A binder to this site on an anti-sigma factor antagonist from Pseudonocardia faces a mixed chemical problem: it must cover nonpolar side chains on helices and loops while accommodating the hydroxyl groups and charges among them. The binder here is a 114-residue nanobody (VHH).

Target sequence, possibly one domain of the protein: MHDPDTHSLRQDDPAPLRLDVDDRPDALVLVVGGEIDNTTVDSLREAMDRAVADLGDRHLVLDLAHVEFFGSAGIAVLVEALSGVWATAGAQQPFRIVVDDTRPVLRPIQVSGLESHLRLYSDLADALSGT

Starting nanobody: DVQLQESGGGLVQAGGSLRLSCAASGSISSFAILGWWRQAPGKEREFVARILNGENTYLADSVKGRFTISIDSAENTLALQMNRLKPEDTAVYYCFAILRDFYWGQGTQVTVSS

The predicted pose of the binder on its target:
Amino acid sequence: MHDPDTHSLRQDDPAPLRLDVDDRPDALVLVVGGEIDNTTVDSLREAMDRAVADLGDRHLVLDLAHVEFFGSAGIAVLVEALSGVWATAGAQQPFRIVVDDTRPVLRPIQVSGLESHLRLYSDLADALSGT
Amino acid sequence: DVQLQESGGGLVQAGGSLRLSCAASGSISSFAILGWWRQAPGKEREFVARILNGENTYLADSVKGRFTISIDSAENTLALQMNRLKPEDTAVYYCFAILRDFYWGQGTQVTVSS
Repeated sequence: MHDPDTHSLRQDDPAPLRLDVDDRPDALVLVVGGEIDNTTVDSLREAMDRAVADLGDRHLVLDLAHVEFFGSAGIAVLVEALSGVWATAGAQQPFRIVVDDTRPVLRPIQVSGLESHLRLYSDLADALSGT
Repeated sequence: DVQLQESGGGLVQAGGSLRLSCAASGSISSFAILGWWRQAPGKEREFVARILNGENTYLADSVKGRFTISIDSAENTLALQMNRLKPEDTAVYYCFAILRDFYWGQGTQVTVSS
């Protein structure tokens, strides 16, 4: 819970990183908004750890469509994913990723050479269906 | 204000080797992500390699097994060792770093003669 008095000390009150879990029968969707940087990325890692622990046989979807900043810390999380940190049942990349190409997420993925190794989708509906 | 400078490019015969270096205006190990892209004449830029936190490396399929990316702590540089060079490796090679923003060097020419 965020203290209202703390909000008044900063004029830009929204939390810098927003994490929501959308718990569905055949998917667990981790919805991410705001900024992924060195000050927020540990919260994202913790959410990923919890999601994998609760996942079962479902698909894991990382929804980055509402992310407003995605720097080297975000890329580090995706590299950790590809290196098997969150591997399940032999799958080395256990999740699908939603990126909106009008947001600042795709460019860092491309520059760091990750695009061809990630399961990227343009919206949540496509990620959920696997198409 | 980050500045990156490549060195080590040049002319080499096919089958030869070159080592590229990239120096930063500060400590090279302060960057979480460092790497190399290249652009051959008339072609789009192509990813070559990146290193994460000085340890986790990834190389493009076209160079895997021939190129090695590393941090040279003694020289405070990012290095790209290029072995068994082919004419198709001819390109301008650009060092990059990712922190909050993207940083690029000015490039160094590598020319592989057949």

All structures and binding outcomes are computational predictions, and none has been measured. Numbering is sequential along each chain and follows no antibody convention. Substitutions always refer to the binder, and target residues are marked as such. Each design is compared with the parent sequence, the best obtained up to that point.

Initially, binder Trp37, Phe96, Ile98, Phe102 and Trp104 gather around target Val111. The binding loops CDR1 and CDR2 meet the helix bearing target Ser72, Ile75, Ala76 and Val79, while CDR3 extends to target Phe69 and Asp37.

## Design 1

The substitution p.Phe102Leu alters a CDR3 residue that lies against target Arg107, Pro108 and Val111. The design ranks better and becomes the parent sequence. Leu102 still meets target Arg107 and Val111 but leaves Pro108, and binder Ile98 loses its packing on target Val111. These losses do not explain the gain, although a smaller side chain may fit more easily here.

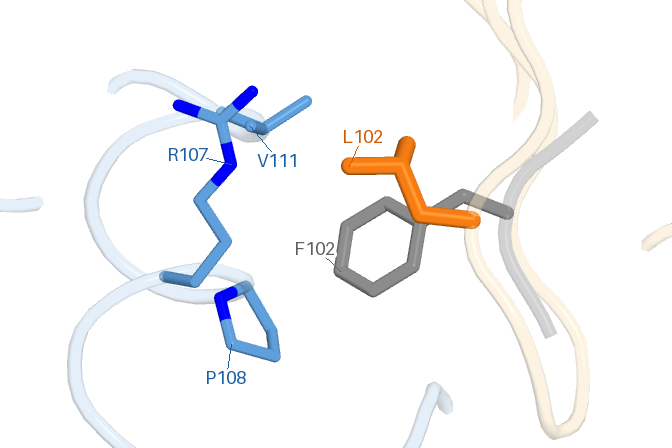
The p.Phe102Leu site with target Arg107, Pro108 and Val111; close-ups show the old side chain in gray, the new in orange and target residues in blue. In every panel, a dashed line is a polar contact in that particular model; the text goes by what most predictions agree on, which may be fewer bonds.

## Design 2

In p.Tyr58Arg + p.Ile98Arg, the CDR2 tyrosine being replaced hydrogen-bonds to and rests on target His117, and the CDR3 isoleucine contacts target Ser72. This pair ranks far worse. No reliable binding pose emerges. A long cation at 98 may be unwelcome near target Val111 and Arg107, but the loss of the ring at 58 could also be responsible.

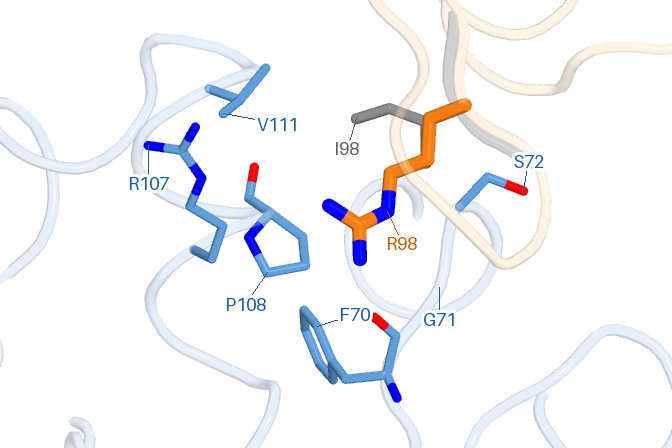
The p.Ile98Arg site, with the variant superposed on the earlier pose, near target Ser72, Arg107, Pro108 and Val111.

## Design 3

Binder Ala32 in CDR1, which only grazes target Ser72, is enlarged by p.Ala32Leu. The result ranks far worse, and the complex cannot be modelled with confidence. So slight an original contact explains little; the added bulk may disturb the loop or its approach to the helix.

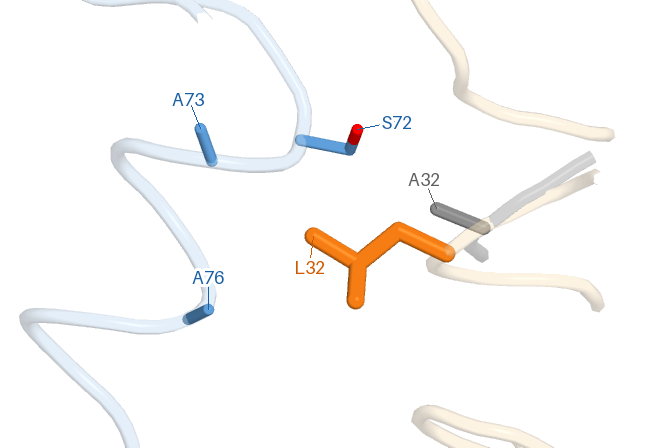
The p.Ala32Leu site with target Ser72, Ala73 and Ala76.

## Design 4

The pair p.Arg50Ser + p.Arg100Leu removes two positive charges. Arg50 in CDR2 brushes target Val79, Ser112 and Leu114, whereas Arg100 in CDR3 forms a salt bridge with target Asp37 and packs against Phe69. The design ranks far worse and has no dependable pose. Leucine cannot form the salt bridge and serine lacks arginine's reach, so either substitution may contribute.

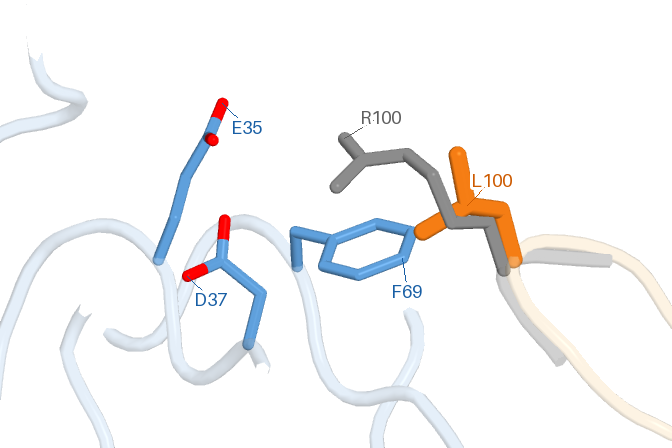
The p.Arg100Leu site, with the variant superposed on the earlier pose, beside target Glu35, Asp37 and Phe69.

## Design 5

With p.Ile98Met + p.Arg100Lys, CDR3 changes at the residue touching target Ser72 and at the one engaging target Asp37 and Phe69. The combination ranks worse. Met98 now lies against target Pro108, and Lys100 keeps the target Phe69 contact without the salt bridge. Preserving hydrophobicity and charge appears insufficient, perhaps because side-chain shape also matters, but the two effects are not separated.

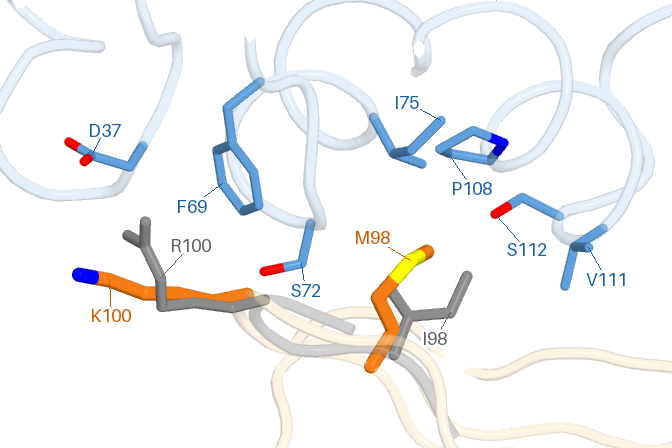
The p.Ile98Met + p.Arg100Lys sites with target Asp37, Phe69, Ser72 and Pro108.

## Design 6

The substitution p.Tyr58Phe deletes the hydroxyl from the ring that packs on and hydrogen-bonds to target His117. The design ranks about the same, and the parent sequence is retained. Phe58 keeps the packing without the hydrogen bond, which suggests that this bond adds little to predicted binding.

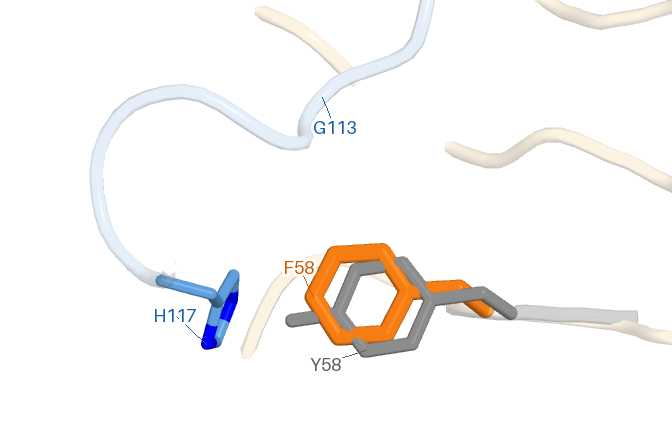
The p.Tyr58Phe site with target Gly113 and His117.

## Design 7

In p.Gly54Glu + p.Leu99Gln, the CDR2 glycine has no persistent target contact, and the CDR3 leucine shares a backbone-to-backbone hydrogen bond with target Ser72. Together they rank better and are carried forward.

Glu54 likewise makes no lasting contact, and Gln99 preserves the backbone bond. The gains lie elsewhere: binder Arg50 hydrogen-bonds to the backbone of target Ser112, binder Ile98 packs on target Pro108, and binder Arg100 forms a salt bridge with target Glu35. An indirect adjustment of the loops is plausible, though neither substitution can be credited alone.

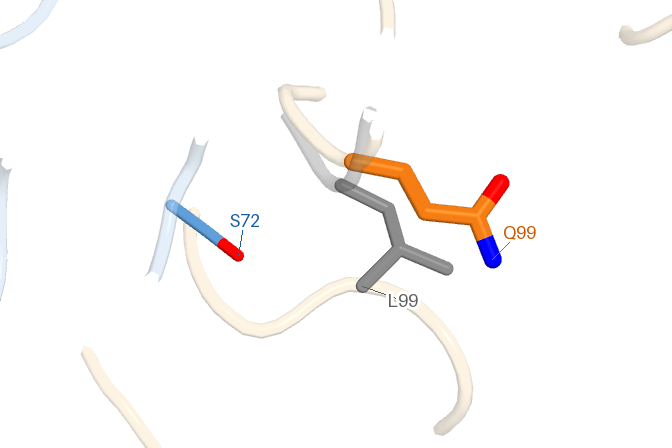
The p.Leu99Gln site with target Ser72.

## Design 8

The pair p.Ile33Thr + p.Leu102Asp makes two nonpolar positions polar. Ile33 in CDR1 lies against target Ser72 and Ile75, and Leu102 against target Arg107 and Val111. This design ranks far better and becomes the parent sequence.

Thr33 hydrogen-bonds to target Ser72, with backbone bonding as well, and still packs on Ile75. Asp102 retains the leucine's contacts and adds a salt bridge to target Arg107. Binder Ile98 shifts from target Pro108 to Ile75 and Val111 and gains a backbone hydrogen bond to Ser72. Binder Gln99 loses its bond to that serine, and binder Arg100 its bridge to target Glu35. Each new side chain supplies a polar partner while preserving packing, which probably explains the gain, although their shares are unknown.

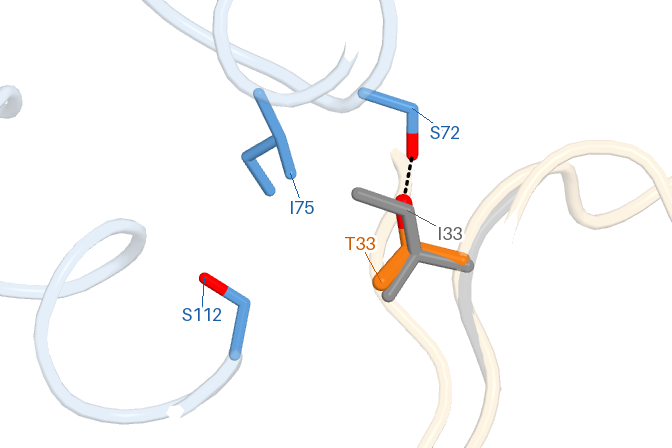
The p.Ile33Thr site with target Ser72, Ile75 and Ser112.

## Design 9

Binder Arg50, which now packs on target Ser112 and hydrogen-bonds to its backbone, is replaced in p.Arg50Trp. The variant ranks far worse. No credible pose is obtained, possibly because a rigid indole cannot reproduce the flexible reach and hydrogen-bonding geometry of arginine.

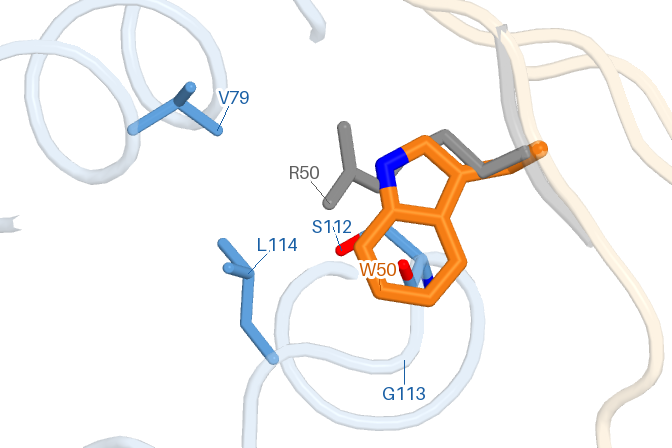
The p.Arg50Trp site, with the variant superposed on the earlier pose, near target Val79, Ser112 and Leu114.

## Design 10

The substitutions p.Leu52Ala + p.Arg100Gln shorten the CDR2 residue resting on target Ala76 and Val79 and neutralize the one resting on target Phe69. They rank far worse. Gln100 still meets target Phe69, but Ala52 has no stable contact. Although binder Arg50 gains packing on target Leu114, binder Thr33 and Ile98 each lose hydrogen bonding to target Ser72, and Ile98 leaves target Ile75. Leu52 may help seat the helix, though Gln100 could share responsibility.

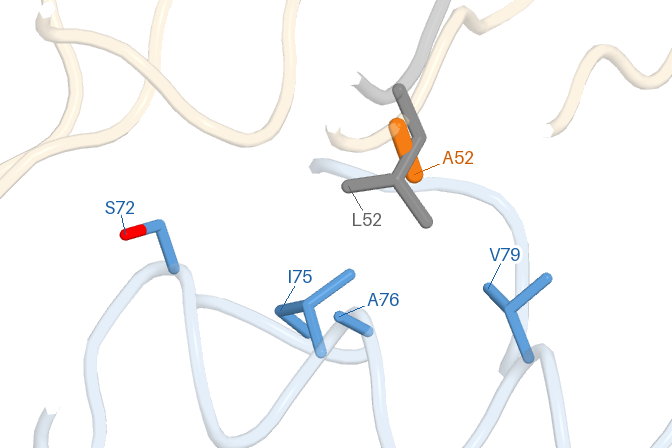
The p.Leu52Ala site with target Ser72, Ile75, Ala76 and Val79.

## Design 11

In p.Asp102Pro, proline replaces the residue that contacts target Val111 and pairs with Arg107. The design ranks far worse, and its pose is uncertain. Since phenylalanine and leucine both support a complex without that salt bridge, proline's backbone constraint probably adds to the cost of losing the charge.

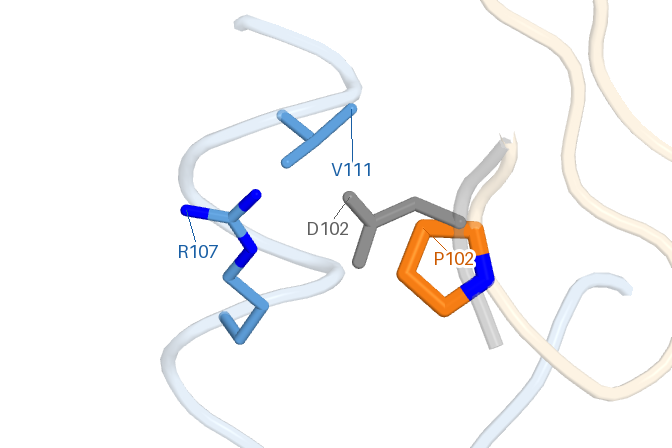
The p.Asp102Pro site, with the variant superposed on the earlier pose, beside target Arg107 and Val111.

## Design 12

The pair p.Ile98Ser + p.Arg100Phe alters CDR3, where Ile98 bridges target Ile75 and Val111 and makes a backbone hydrogen bond to Ser72, and Arg100 lies on target Phe69. The outcome ranks far worse. No trustworthy pose is found. Serine may leave a gap between the nonpolar residues, and phenylalanine may suit the nearby acidic groups poorly; the causes cannot be distinguished.

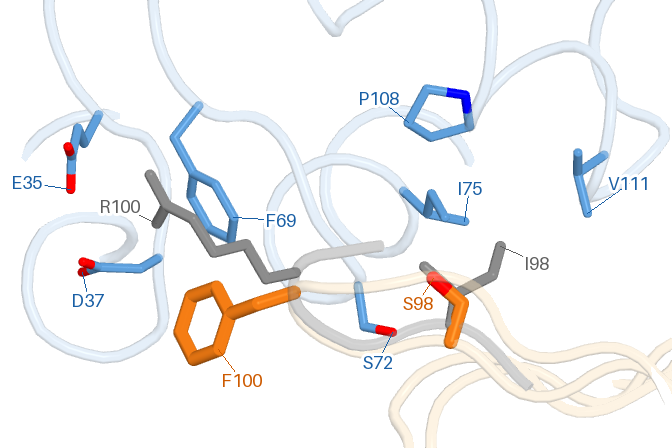
The p.Ile98Ser + p.Arg100Phe sites, with the variant superposed on the earlier pose, near target Glu35, Asp37, Phe69, Ile75 and Val111.

## Design 13

Alone, p.Arg100Lys keeps the charge of the residue packed against target Phe69. It ranks worse. Lys100 makes the same contact, so the contacts leave the decline unexplained. Arginine's flat guanidinium group may suit the aromatic ring better than lysine's amine does.

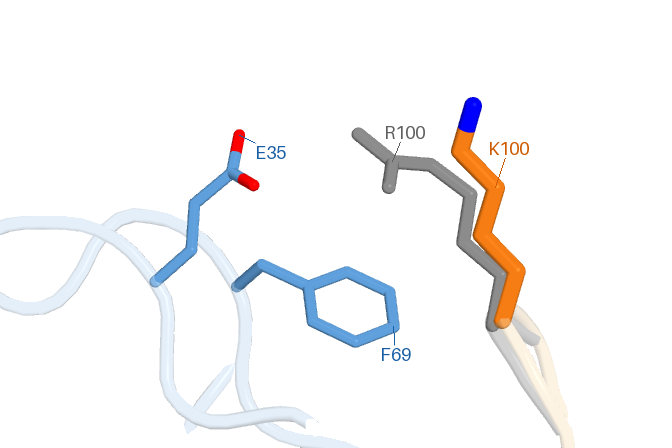
The p.Arg100Lys site with target Glu35 and Phe69.

## Design 14

In p.Ala32Leu + p.Leu52Ile, the original alanine skims target Ser72 and the original leucine covers target Ala76 and Val79. The combination ranks far worse. Leu32 still hardly touches target Ser72, while Ile52 keeps target Ala76 but loses Val79. Both may contribute, as Leu32 is already unfavorable by itself in design 3.

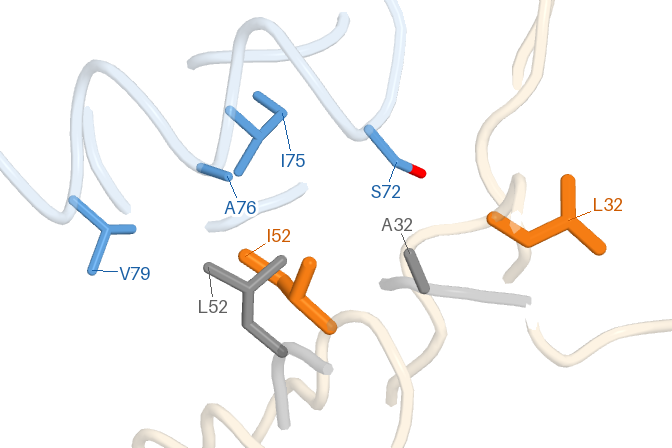
The p.Ala32Leu + p.Leu52Ile sites with target Ser72, Ile75, Ala76 and Val79.

## Design 15

The pair p.Leu52Ile + p.Gln99Ile changes the leucine on target Ala76 and Val79 and a glutamine in marginal contact with target Phe69, Gly71 and Ser72. This design ranks worse. Ile99 remains marginal, and Ile52 only brushes target Ile75, Ala76 and Val79. Binder Arg50 gains target Leu114, but binder Ile98 loses its backbone bond to target Ser72. Branching nearer the backbone may shorten the reach of residue 52, although an effect of Ile99 is not excluded.

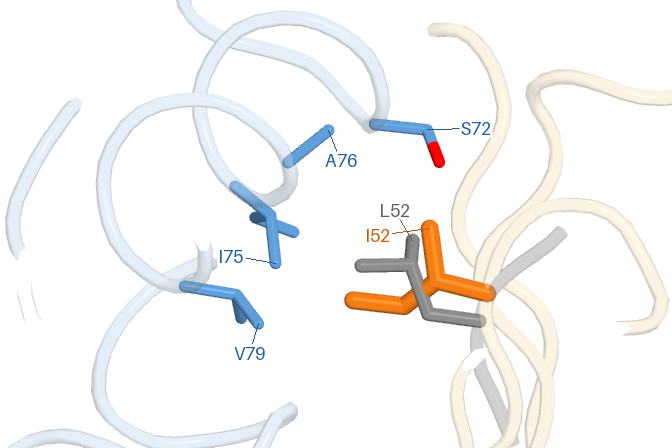
The p.Leu52Ile site with target Ser72, Ile75, Ala76 and Val79.

## Design 16

With p.Leu52Gly + p.Asn53Gln, CDR2 loses the side chain on target Ala76 and Val79 and lengthens a neighbor that grazes target Ala76. The variant ranks far worse. Gly52 has no steady contact, and Gln53 just reaches target Ser72. Binder Ala32 and Arg50 gain packing on target Ser72 and Leu114, respectively, but Thr33 and Ile98 suffer the same losses as in design 10. That recurrence suggests a large side chain at 52 supports the neighboring contacts.

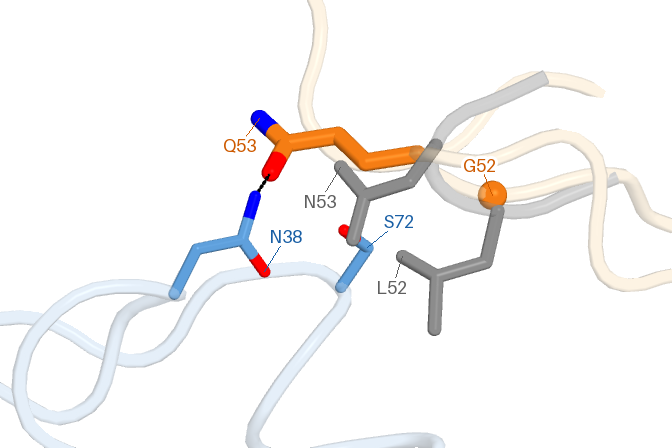
The p.Leu52Gly + p.Asn53Gln sites, with the old binder superposed on the new pose, near target Asn38 and Ser72.

## Resulting sequence and site requirements

Design 8 is the best overall. It carries p.Ile33Thr + p.Gly54Glu + p.Leu99Gln + p.Phe102Asp, ranks far better than the starting nanobody and has a confidently predicted interface.

Its sequence is: DVQLQESGGGLVQAGGSLRLSCAASGSISSFATLGWWRQAPGKEREFVARILNEENTYLADSVKGRFTISIDSAENTLALQMNRLKPEDTAVYYCFAIQRDDYWGQGTQVTVSS

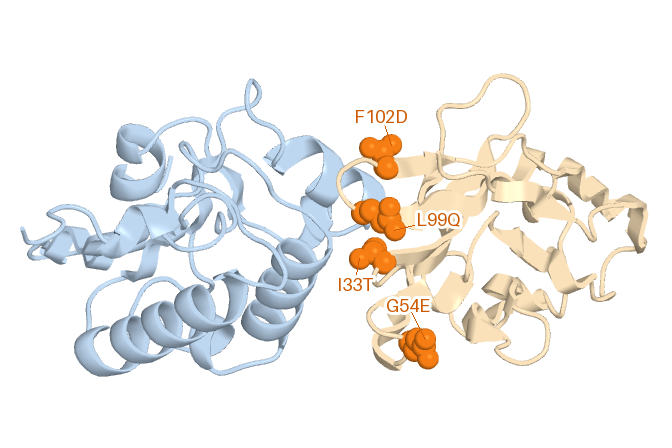
The final complex, with the target pale blue, the binder pale orange and side chains differing from the start as orange spheres.

The predictions favor a nonpolar core with matched polar partners around it. Binder Trp37, Phe96, Ile98 and Trp104 surround target Val111, with Trp37 also bonding to its backbone, and binder Phe47 covers target Ser112 and Gly113. Of these, only position 98 is varied, always alongside another substitution. Leucine at 52 appears best suited to target Ala76 and Val79, and an aromatic ring at 58, with or without a hydroxyl, suits target His117.

Among polar residues, the models favor the combination of threonine at 33, facing target Ser72, and aspartate at 102, facing target Arg107. That acid may also offset binder Arg45, which remains close to the same target arginine. Arginine is preferred at 50, against target Ser112, and at 100, against target Phe69. Glu54 and Gln99 are favored as a pair despite little direct contact.

Single substitutions argue against leucine at 32, tryptophan at 50, lysine at 100 and proline at 102. Paired substitutions suggest, less firmly, avoiding smaller or β-branched residues at 52 and replacements for isoleucine at 98.